Researcher: The target is a glycosyltransferase from Acidithiobacillus ferrooxidans: MTASIIVPCHNESGSLQTLYTRVRAVMDEAGEPWEMICVNDGSGDDTLLQLIALHHQDRRVRVIDLSRNFGKEAALTAGLDAAQGEAAIPLD

The starting nanobody is: QVQLVESGGGLVQAGGSLRLSCAASGRISGVNAYGWFRQAPGKEREIVGAIRRDGEPTYYADSVRGRVTISRDYAQNTVYLQMNSLKPEDTAVYYCAAIRIYRGGMAYLRRVEYYWGQGTQVTVSS

Computed backbone of the complex, before any changes:
């Protein structure tokens, strides 16, 4: 069963690498196919650039770039709409 | 279409410096970021760093942090990569990329697209 991890991101420069490492470790250990849909919600720091770097490194990371900060619920909705997995798992 | 032309590569001794240029032209509206990437023989293309279209946030990979700077000349639509304290490990073909993240409807999934230049060789001798 393919899992879609939905991650709203607003100014996550300091936490994004750690979150990715943890998601990868958990999902790879579970042995399920997975994707991590990261929604850049109008960040002002280097969050978007880090997301682009993660996508380049690991294509299971997908990026949605919102035109401005719409808030966590809108970002989560955008990620859920793009999810291709059989299960969708929103993260904080 | 976006067209990118890199220049500035060459042979340099370890400890030296080099400045790469990437001239962007064509349909540059909608570009979210510009990036510098490199590919050493036998390795995958890796990001060196990136700069947002609007210029303020920059990102650098850990392997080059503190040794490189990305900047833009907006009037000439040019992106620069200044590299200092070069090491033999920095030997690679360096590519400029324009990075677009499309926001389509449900039928056209949001995706990252890269528009690549032809690359410029940087060789760092020991």
């Amino acid at each position: 069963m393919t899992a879609s991890i939905i991650v709203p991101c607003h100014n996550e420069s300091g936490s994004l690498q750690t979150l990715y490492t943890r998601v990868r470790a958990v999902m790879d250990e579970a042995g399920e196919p997975w994707e991590m849909i990261c929604v850049n919600d109008g960040s002002g720091d280097d969050t978007l650039l880090q997301l682009i770097a993660l996508h380049h490194q690991d294509r299971r990371v997908r990026v949605i770039d919102l035109s401005r900060n719409f808030g966590k619920e809108a970002a989560l909705t955008a990620g859920l709409d793009a999810a291709q997995g059989e299960a969708a798992i929103p993260l904080d | 279409q976006v067209q990118l032309v890199e220049s500035g590569g060459g042979l340099v001794q370890a400890g030296g410096s080099l400045r790469l240029s990437c001239a962007a032209s064509g349909r540059i509206s909608g570009v979210n970021a510009y990036g510098w990437f490199r590919q050493a023989p036998g390795k995958e293309r890796e990001i060196v760093g990136a700069i947002r279209r609007d210029g303020e946030p920059t990102y650098y990979a850990d392997s080059v942090r503190g040794r490189v700077t990305i900047s833009r000349d907006y009037a000439q639509n040019t992106v620069y990569l200044q590299m200092n304290s070069l090491k033999p490990e920095d030997t690679a073909v360096y590519y400029c990329a324009a990075i677009r993240i499309y926001r389509g409807g449900m039928a056209y999934l949001r995706r990252v697209e890269y528009y690549w230049g032809q690359g410029t060789q940087v060789t760092v001798s020991s």

How does it sit?

Modeller: Numbering each chain sequentially, the binder's CDR2 covers target D45 to A53, largely a helix, and framework F37, R45 and I47 meet target A53 and H56. CDR3 spans that helix and the target strand at V63 to D65. All structures and binding effects here are computed predictions, not measurements.

Researcher: What does the binder mutant R52F/Y59F/L109V do?

Modeller: It is predicted to bind far more weakly, with no reliable pose. In CDR2, R52 hydrogen-bonds to the target S43 backbone and Y59 lies against target L49, Q50 and A53; L109 in CDR3 hardly participates. Losing polar groups in CDR2 may matter, but the mutations cannot be separated.

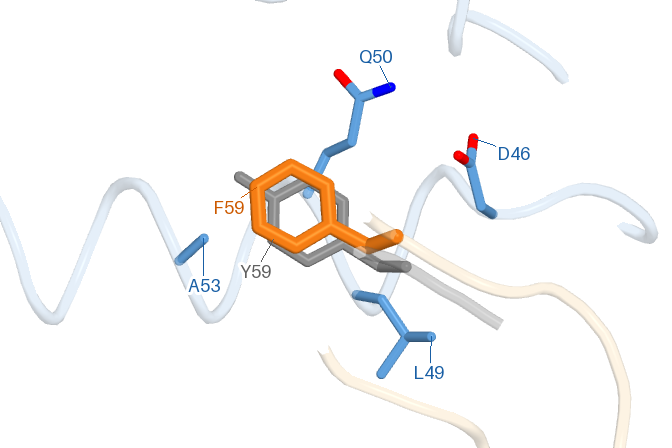
Y59F near target L49, Q50 and A53, with the old side chain gray, the new orange and target residues blue. Dashes in these pictures mark polar contacts in a single prediction; the text goes by what most predictions agree on, which may be fewer bonds.

Researcher: And I101L/R110H, in CDR3?

Modeller: Computed binding goes up, and this becomes the parent sequence. L101 trades target I52 and V63 for L48, keeping D65. Where R110 only touched target I64, H110 also hydrogen-bonds to the V63 and D65 backbone. That strand pairing plausibly outweighs the hydrogen bonds lost by binder N32 and R52.

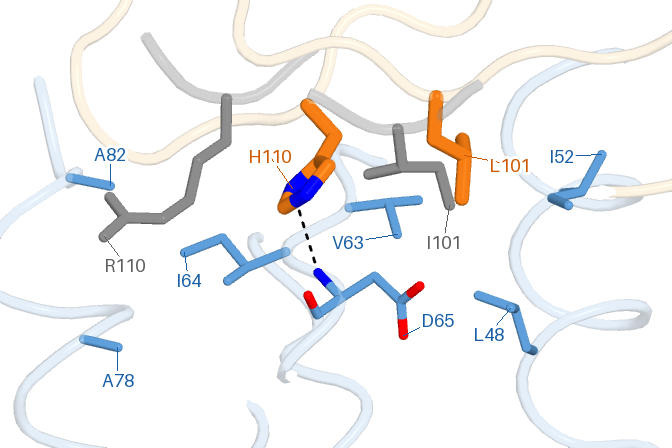
I101L/R110H beside target L48 and V63 to D65.

Researcher: M106S/Y108N/H110N, also in CDR3?

Modeller: Computed binding is about level, so the parent stays. Position 106 has no steady contact either way, N108 gives up target I64 and D81, and N110 swaps the strand bonds for contact with target R62. New helix contacts from binder L101 and Y114 may compensate.

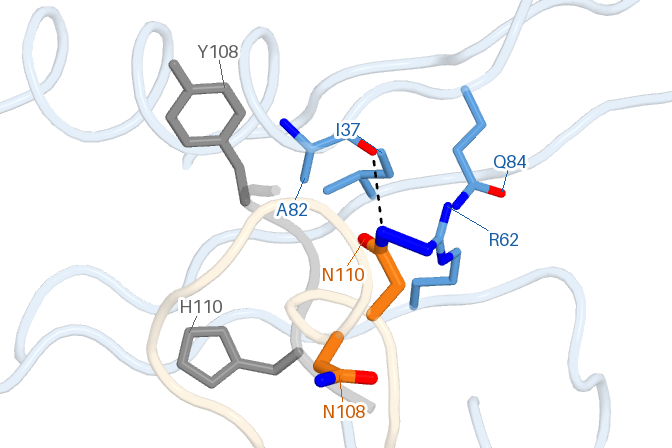
H110N/Y108N near target R62 and Q84, with the parent overlaid on the new pose.

Researcher: What about Y108N/L109I?

Modeller: It is predicted to be tolerated, without a gain. I109 covers the same target patch as the parent's leucine: I37, R62, I64 and A82. N108 again loses the tyrosine's contacts, which suggests they are dispensable.

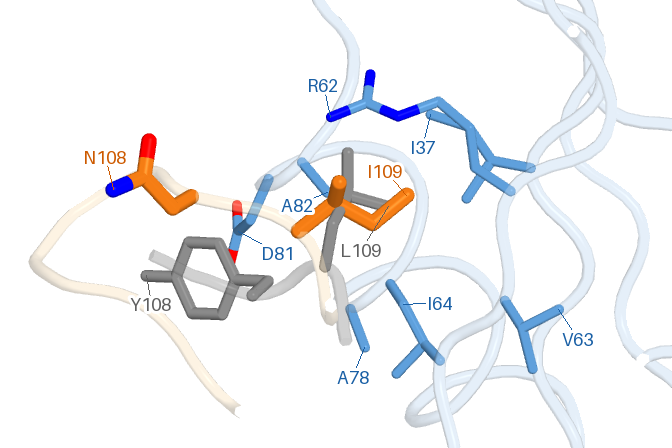
L109I/Y108N near target I37, I64 and D81.

Researcher: A50Y/L109Q?

Modeller: It underperforms badly in silico and finds no convincing pose. A50 in CDR2 sits against target L49, where a tyrosine may not fit. Glutamine also puts a polar group at a mostly hydrophobic patch, so either could contribute.

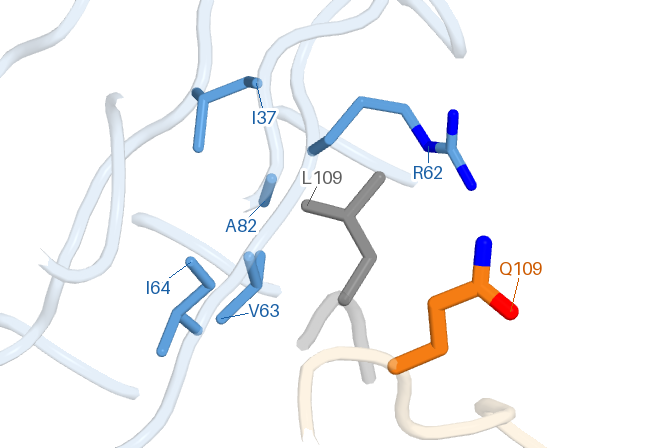
L109Q on the parent pose, near target I37 and I64.

Researcher: How does A50W/I99L/M106N fare?

Modeller: Computed binding drops sharply, and the pose is uncertain. I99 in CDR3 rests on target I52, while M106 has no steady partner. A second large ring at position 50 suggests crowding against target L49, though it is not isolated.

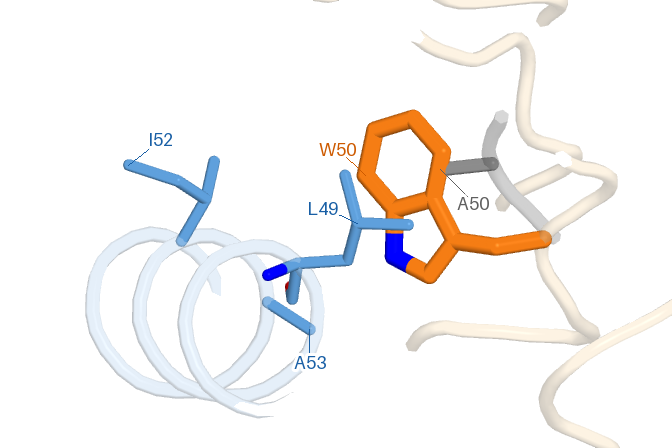
A50W beside target L49, I52 and A53.

Researcher: R52Y/Y108F/H110R?

Modeller: This is computed to be strongly unfavorable, with no dependable pose. It replaces the strand-bonding histidine and puts a rigid ring where flexible R52 lies along target L48 and L49. The starting design docks with R110, so I suspect position 52 more.

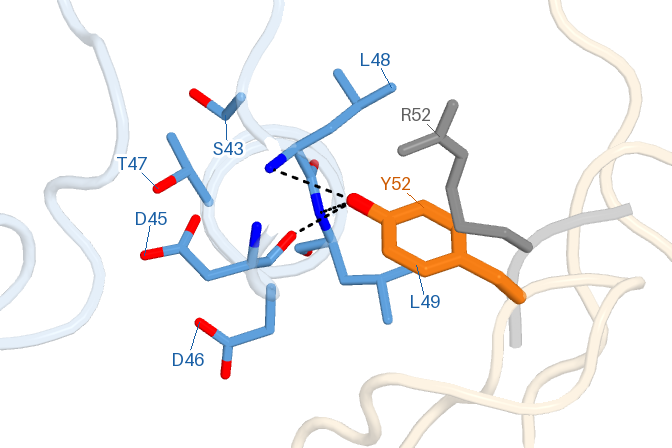
R52Y near target S43, L48 and L49.

Researcher: T58Y/Y108K?

Modeller: It is predicted to be very damaging, leaving the placement unresolved. T58 in CDR2 only grazes target D46 and L49, and Y108 has looked dispensable, so the contacts do not explain this.

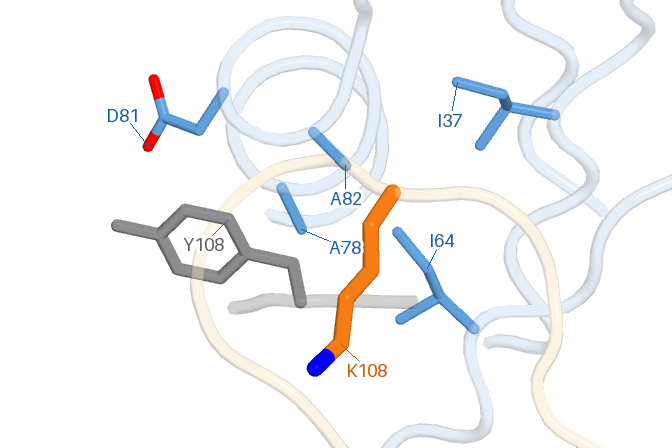
Y108K on the parent pose, near target I64 and D81.

Researcher: What happens with Y59V/L109Y?

Modeller: Computed binding falls steeply and no clear pose emerges. Valine probably cannot span target L49, Q50 and A53 as Y59 does. Tyrosine also adds bulk near target I37 and I64, with an effect I cannot separate.

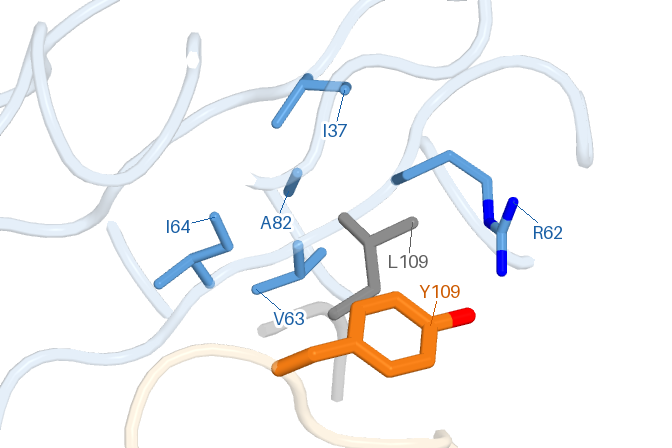
L109Y on the parent pose, near target I37, R62 and I64.

Researcher: P57H/T58H, in CDR2?

Modeller: The mutant is predicted to bind much more weakly. P57 rests on target D45 and D46; H57 shifts to G44 and D45 and bonds to the G44 backbone, while H58 remains peripheral. Binder R52 loses target L48, and H110 its bond to target V63. Proline may help hold the loop in register.

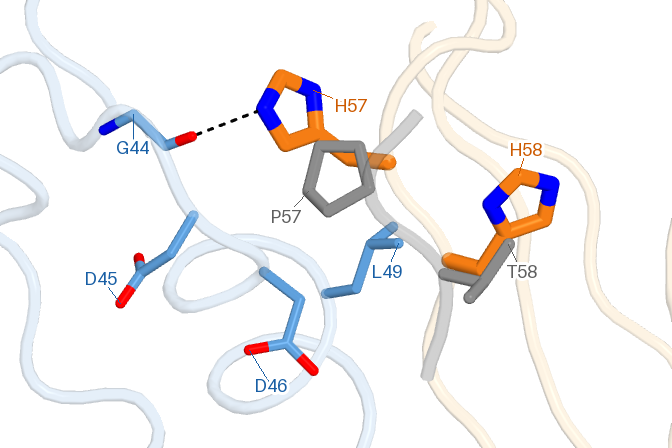
P57H/T58H near target G44, D45 and D46.

Researcher: Y59V/L109I?

Modeller: It underperforms heavily in silico, without a trustworthy pose. Since L109I is tolerated alongside Y108N, the likelier cause is removing Y59's broad ring from the target helix.

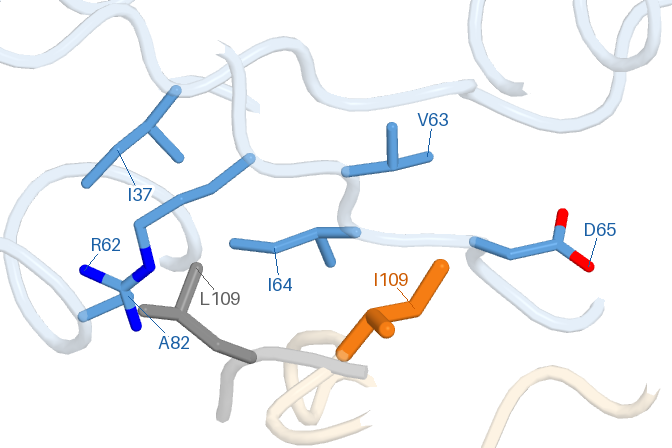
L109I near target I37, I64 and A82.

Researcher: And I99L/L109I?

Modeller: Computed binding goes down. L99 still meets target I52, but I109 now only brushes target I64, and binder H110 loses its bond to target V63. Altered branching at these two positions may shift CDR3 on the strand.

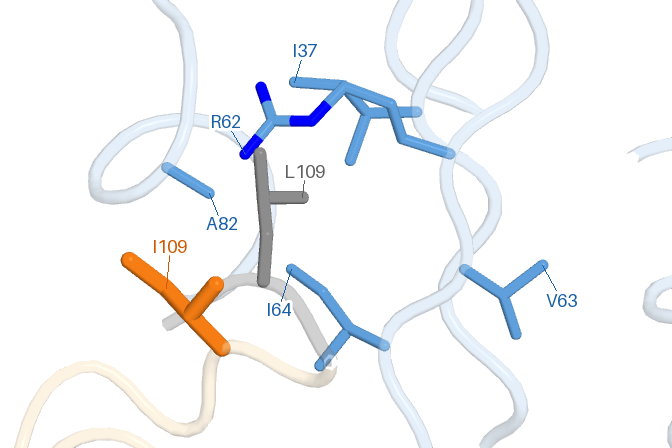
L109I beside target R62, V63 and I64.

Researcher: L101I/M106Y?

Modeller: Predicted binding is essentially unchanged, and the parent stays. I101 exchanges target L48 for V63, and Y106 finds no steady partner. H110's strand bonds disappear, perhaps offset by binder N32 bonding to target D65 and added packing from binder V112 and Y114.

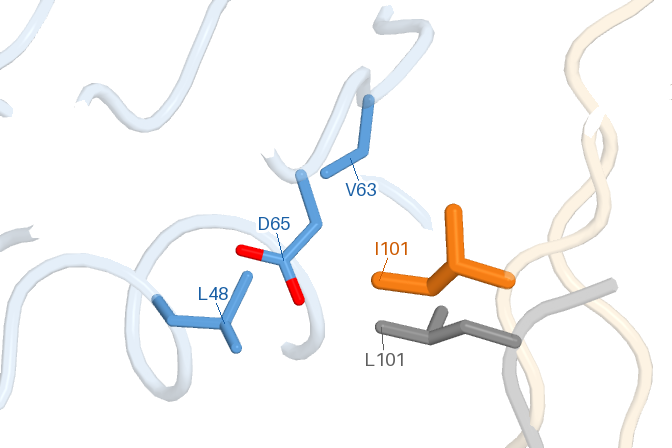
L101I near target L48, V63 and D65.

Researcher: T58Y/L101V?

Modeller: This is computed to be highly unfavorable, with no settled pose. Valine may be too short to reach target L48 as L101 does. However, both mutants containing T58Y fare poorly, so bulk there is also suspect.

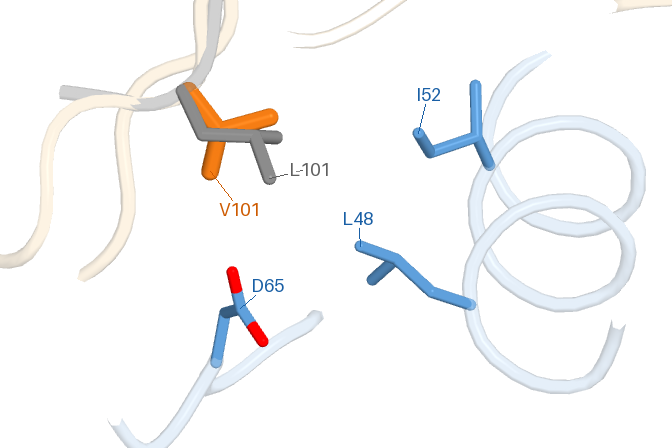
L101V on the parent pose, near target L48, I52 and D65.

Researcher: Y59R/L101H?

Modeller: It is predicted to bind far more weakly, and the docking is unreliable. Arginine replaces the ring over target L49, and histidine brings polarity next to target L48. Either could spoil hydrophobic packing.

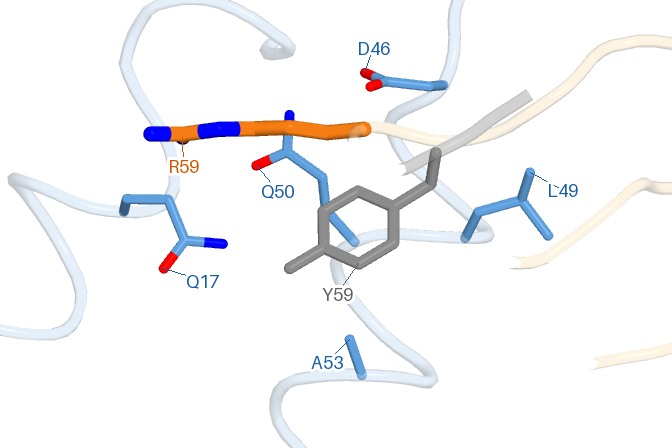
Y59R on the parent pose, near target L49, Q50 and A53.

Researcher: What does L109Q/Y114F do?

Modeller: It outperforms the parent sequence by a wide margin in silico and replaces it. In CDR3, Y114 only skims the target helix, whereas F114 settles against target I52, H55 and H56. Q109 leaves the hydrophobic patch and just grazes target Q84, and H110 loses its bond to target V63. I infer that dropping the hydroxyl lets the ring seat better, though neither mutation is isolated. A50Y now looks the likelier problem in A50Y/L109Q.

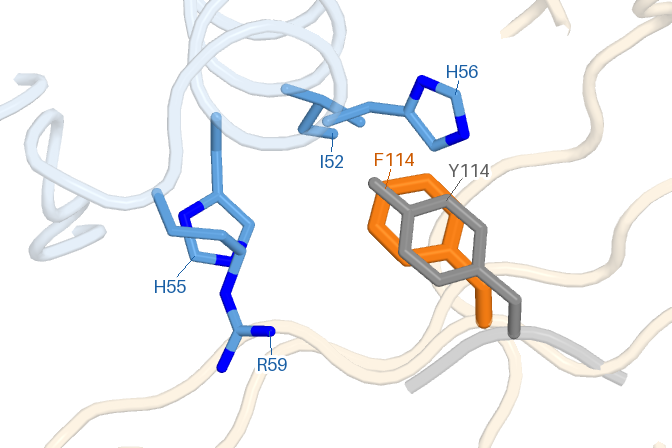
Y114F beside target I52, H55 and H56.

Researcher: V112T/F114W, in CDR3?

Modeller: It is predicted to be damaging. W114 keeps the phenylalanine's partners, but the more polar T112 holds only target H55, losing V63. Binder N32, R45 and R52 gain hydrogen bonds, which apparently do not offset that loss or the larger ring.

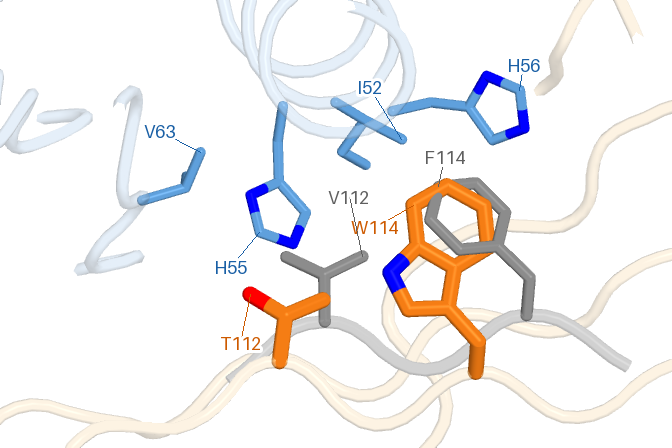
F114W/V112T near target I52, H55, H56 and V63.

Researcher: A107L/Y108P/Q109Y?

Modeller: This CDR3 mutant is predicted to bind more tightly and becomes the parent sequence. Position 107 stays free, while P108 reaches target Q84, where Y108 has no steady contact in the parent. Y109 covers target I37, R62, I64 and Q84 and hydrogen-bonds to E35, and H110's strand bonds return. A ring with a polar tip suits this mixed patch, and proline may steady the loop, but the credit is shared.

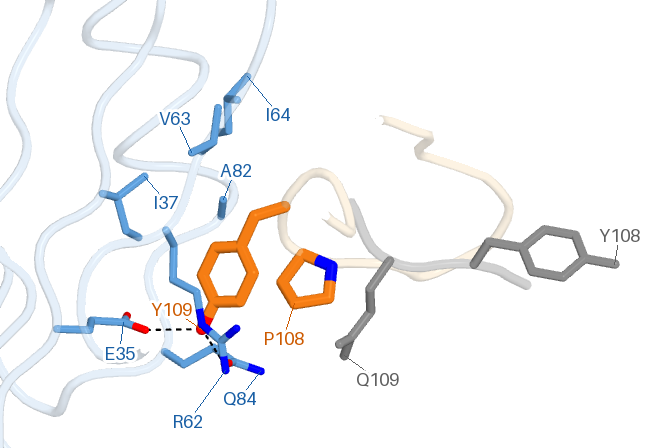
Q109Y/Y108P near target E35, I37 and Q84, with the parent overlaid on the new pose.

Researcher: R111K/V112I, in the same loop?

Modeller: It is computed to be roughly neutral, so the parent stays. Neither residue at 111 holds the target. I112 adds target I52 to the valine's H55 and V63, without evident benefit.

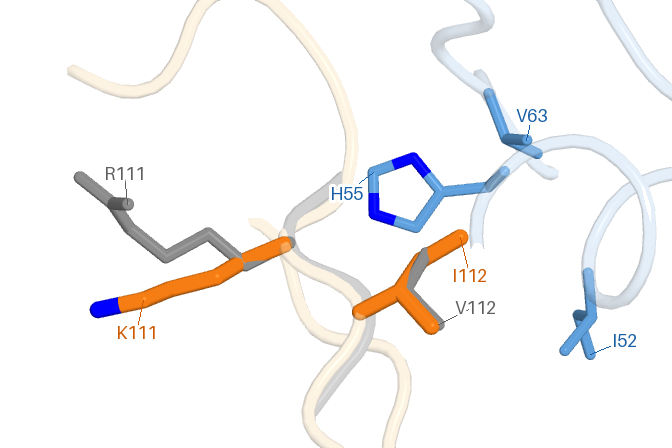
V112I/R111K near target I52, H55 and V63.

Researcher: Which design is best overall?

Modeller: The one carrying I101L/A107L/Y108P/L109Y/R110H/Y114F, which has a confidently modelled interface and is predicted to bind far more tightly than the start: QVQLVESGGGLVQAGGSLRLSCAASGRISGVNAYGWFRQAPGKEREIVGAIRRDGEPTYYADSVRGRVTISRDYAQNTVYLQMNSLKPEDTAVYYCAAIRLYRGGMLPYHRVEFYWGQGTQVTVSS

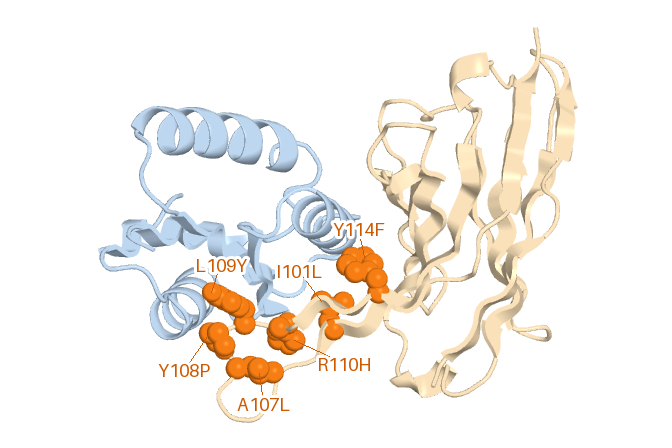
The final complex, with the target pale blue, the binder pale orange and changed side chains as orange spheres.

Researcher: What does this target want from a binder?

Modeller: The predictions favor a grip on both helix and strand. Against the target helix from L48 to H56, they favor small A50, flexible R52 and aromatic Y59, with P57 at the preceding loop. Hydrophobic I99, leucine or isoleucine at 101, valine or isoleucine at 112, and F114 complete that side. At the target strands, they favor H110 pairing with the V63 and D65 backbone, and Y109, beside P108, covering I37 and I64 while reaching E35. Binder positions 106 and 111 appear permissive.

They disfavor rings at binder positions 50, 52 and 58, replacing P57 or Y59, and a shorter or more polar residue at 101 or a polar one at 112. These preferences all come from combined mutations, so each remains an inference.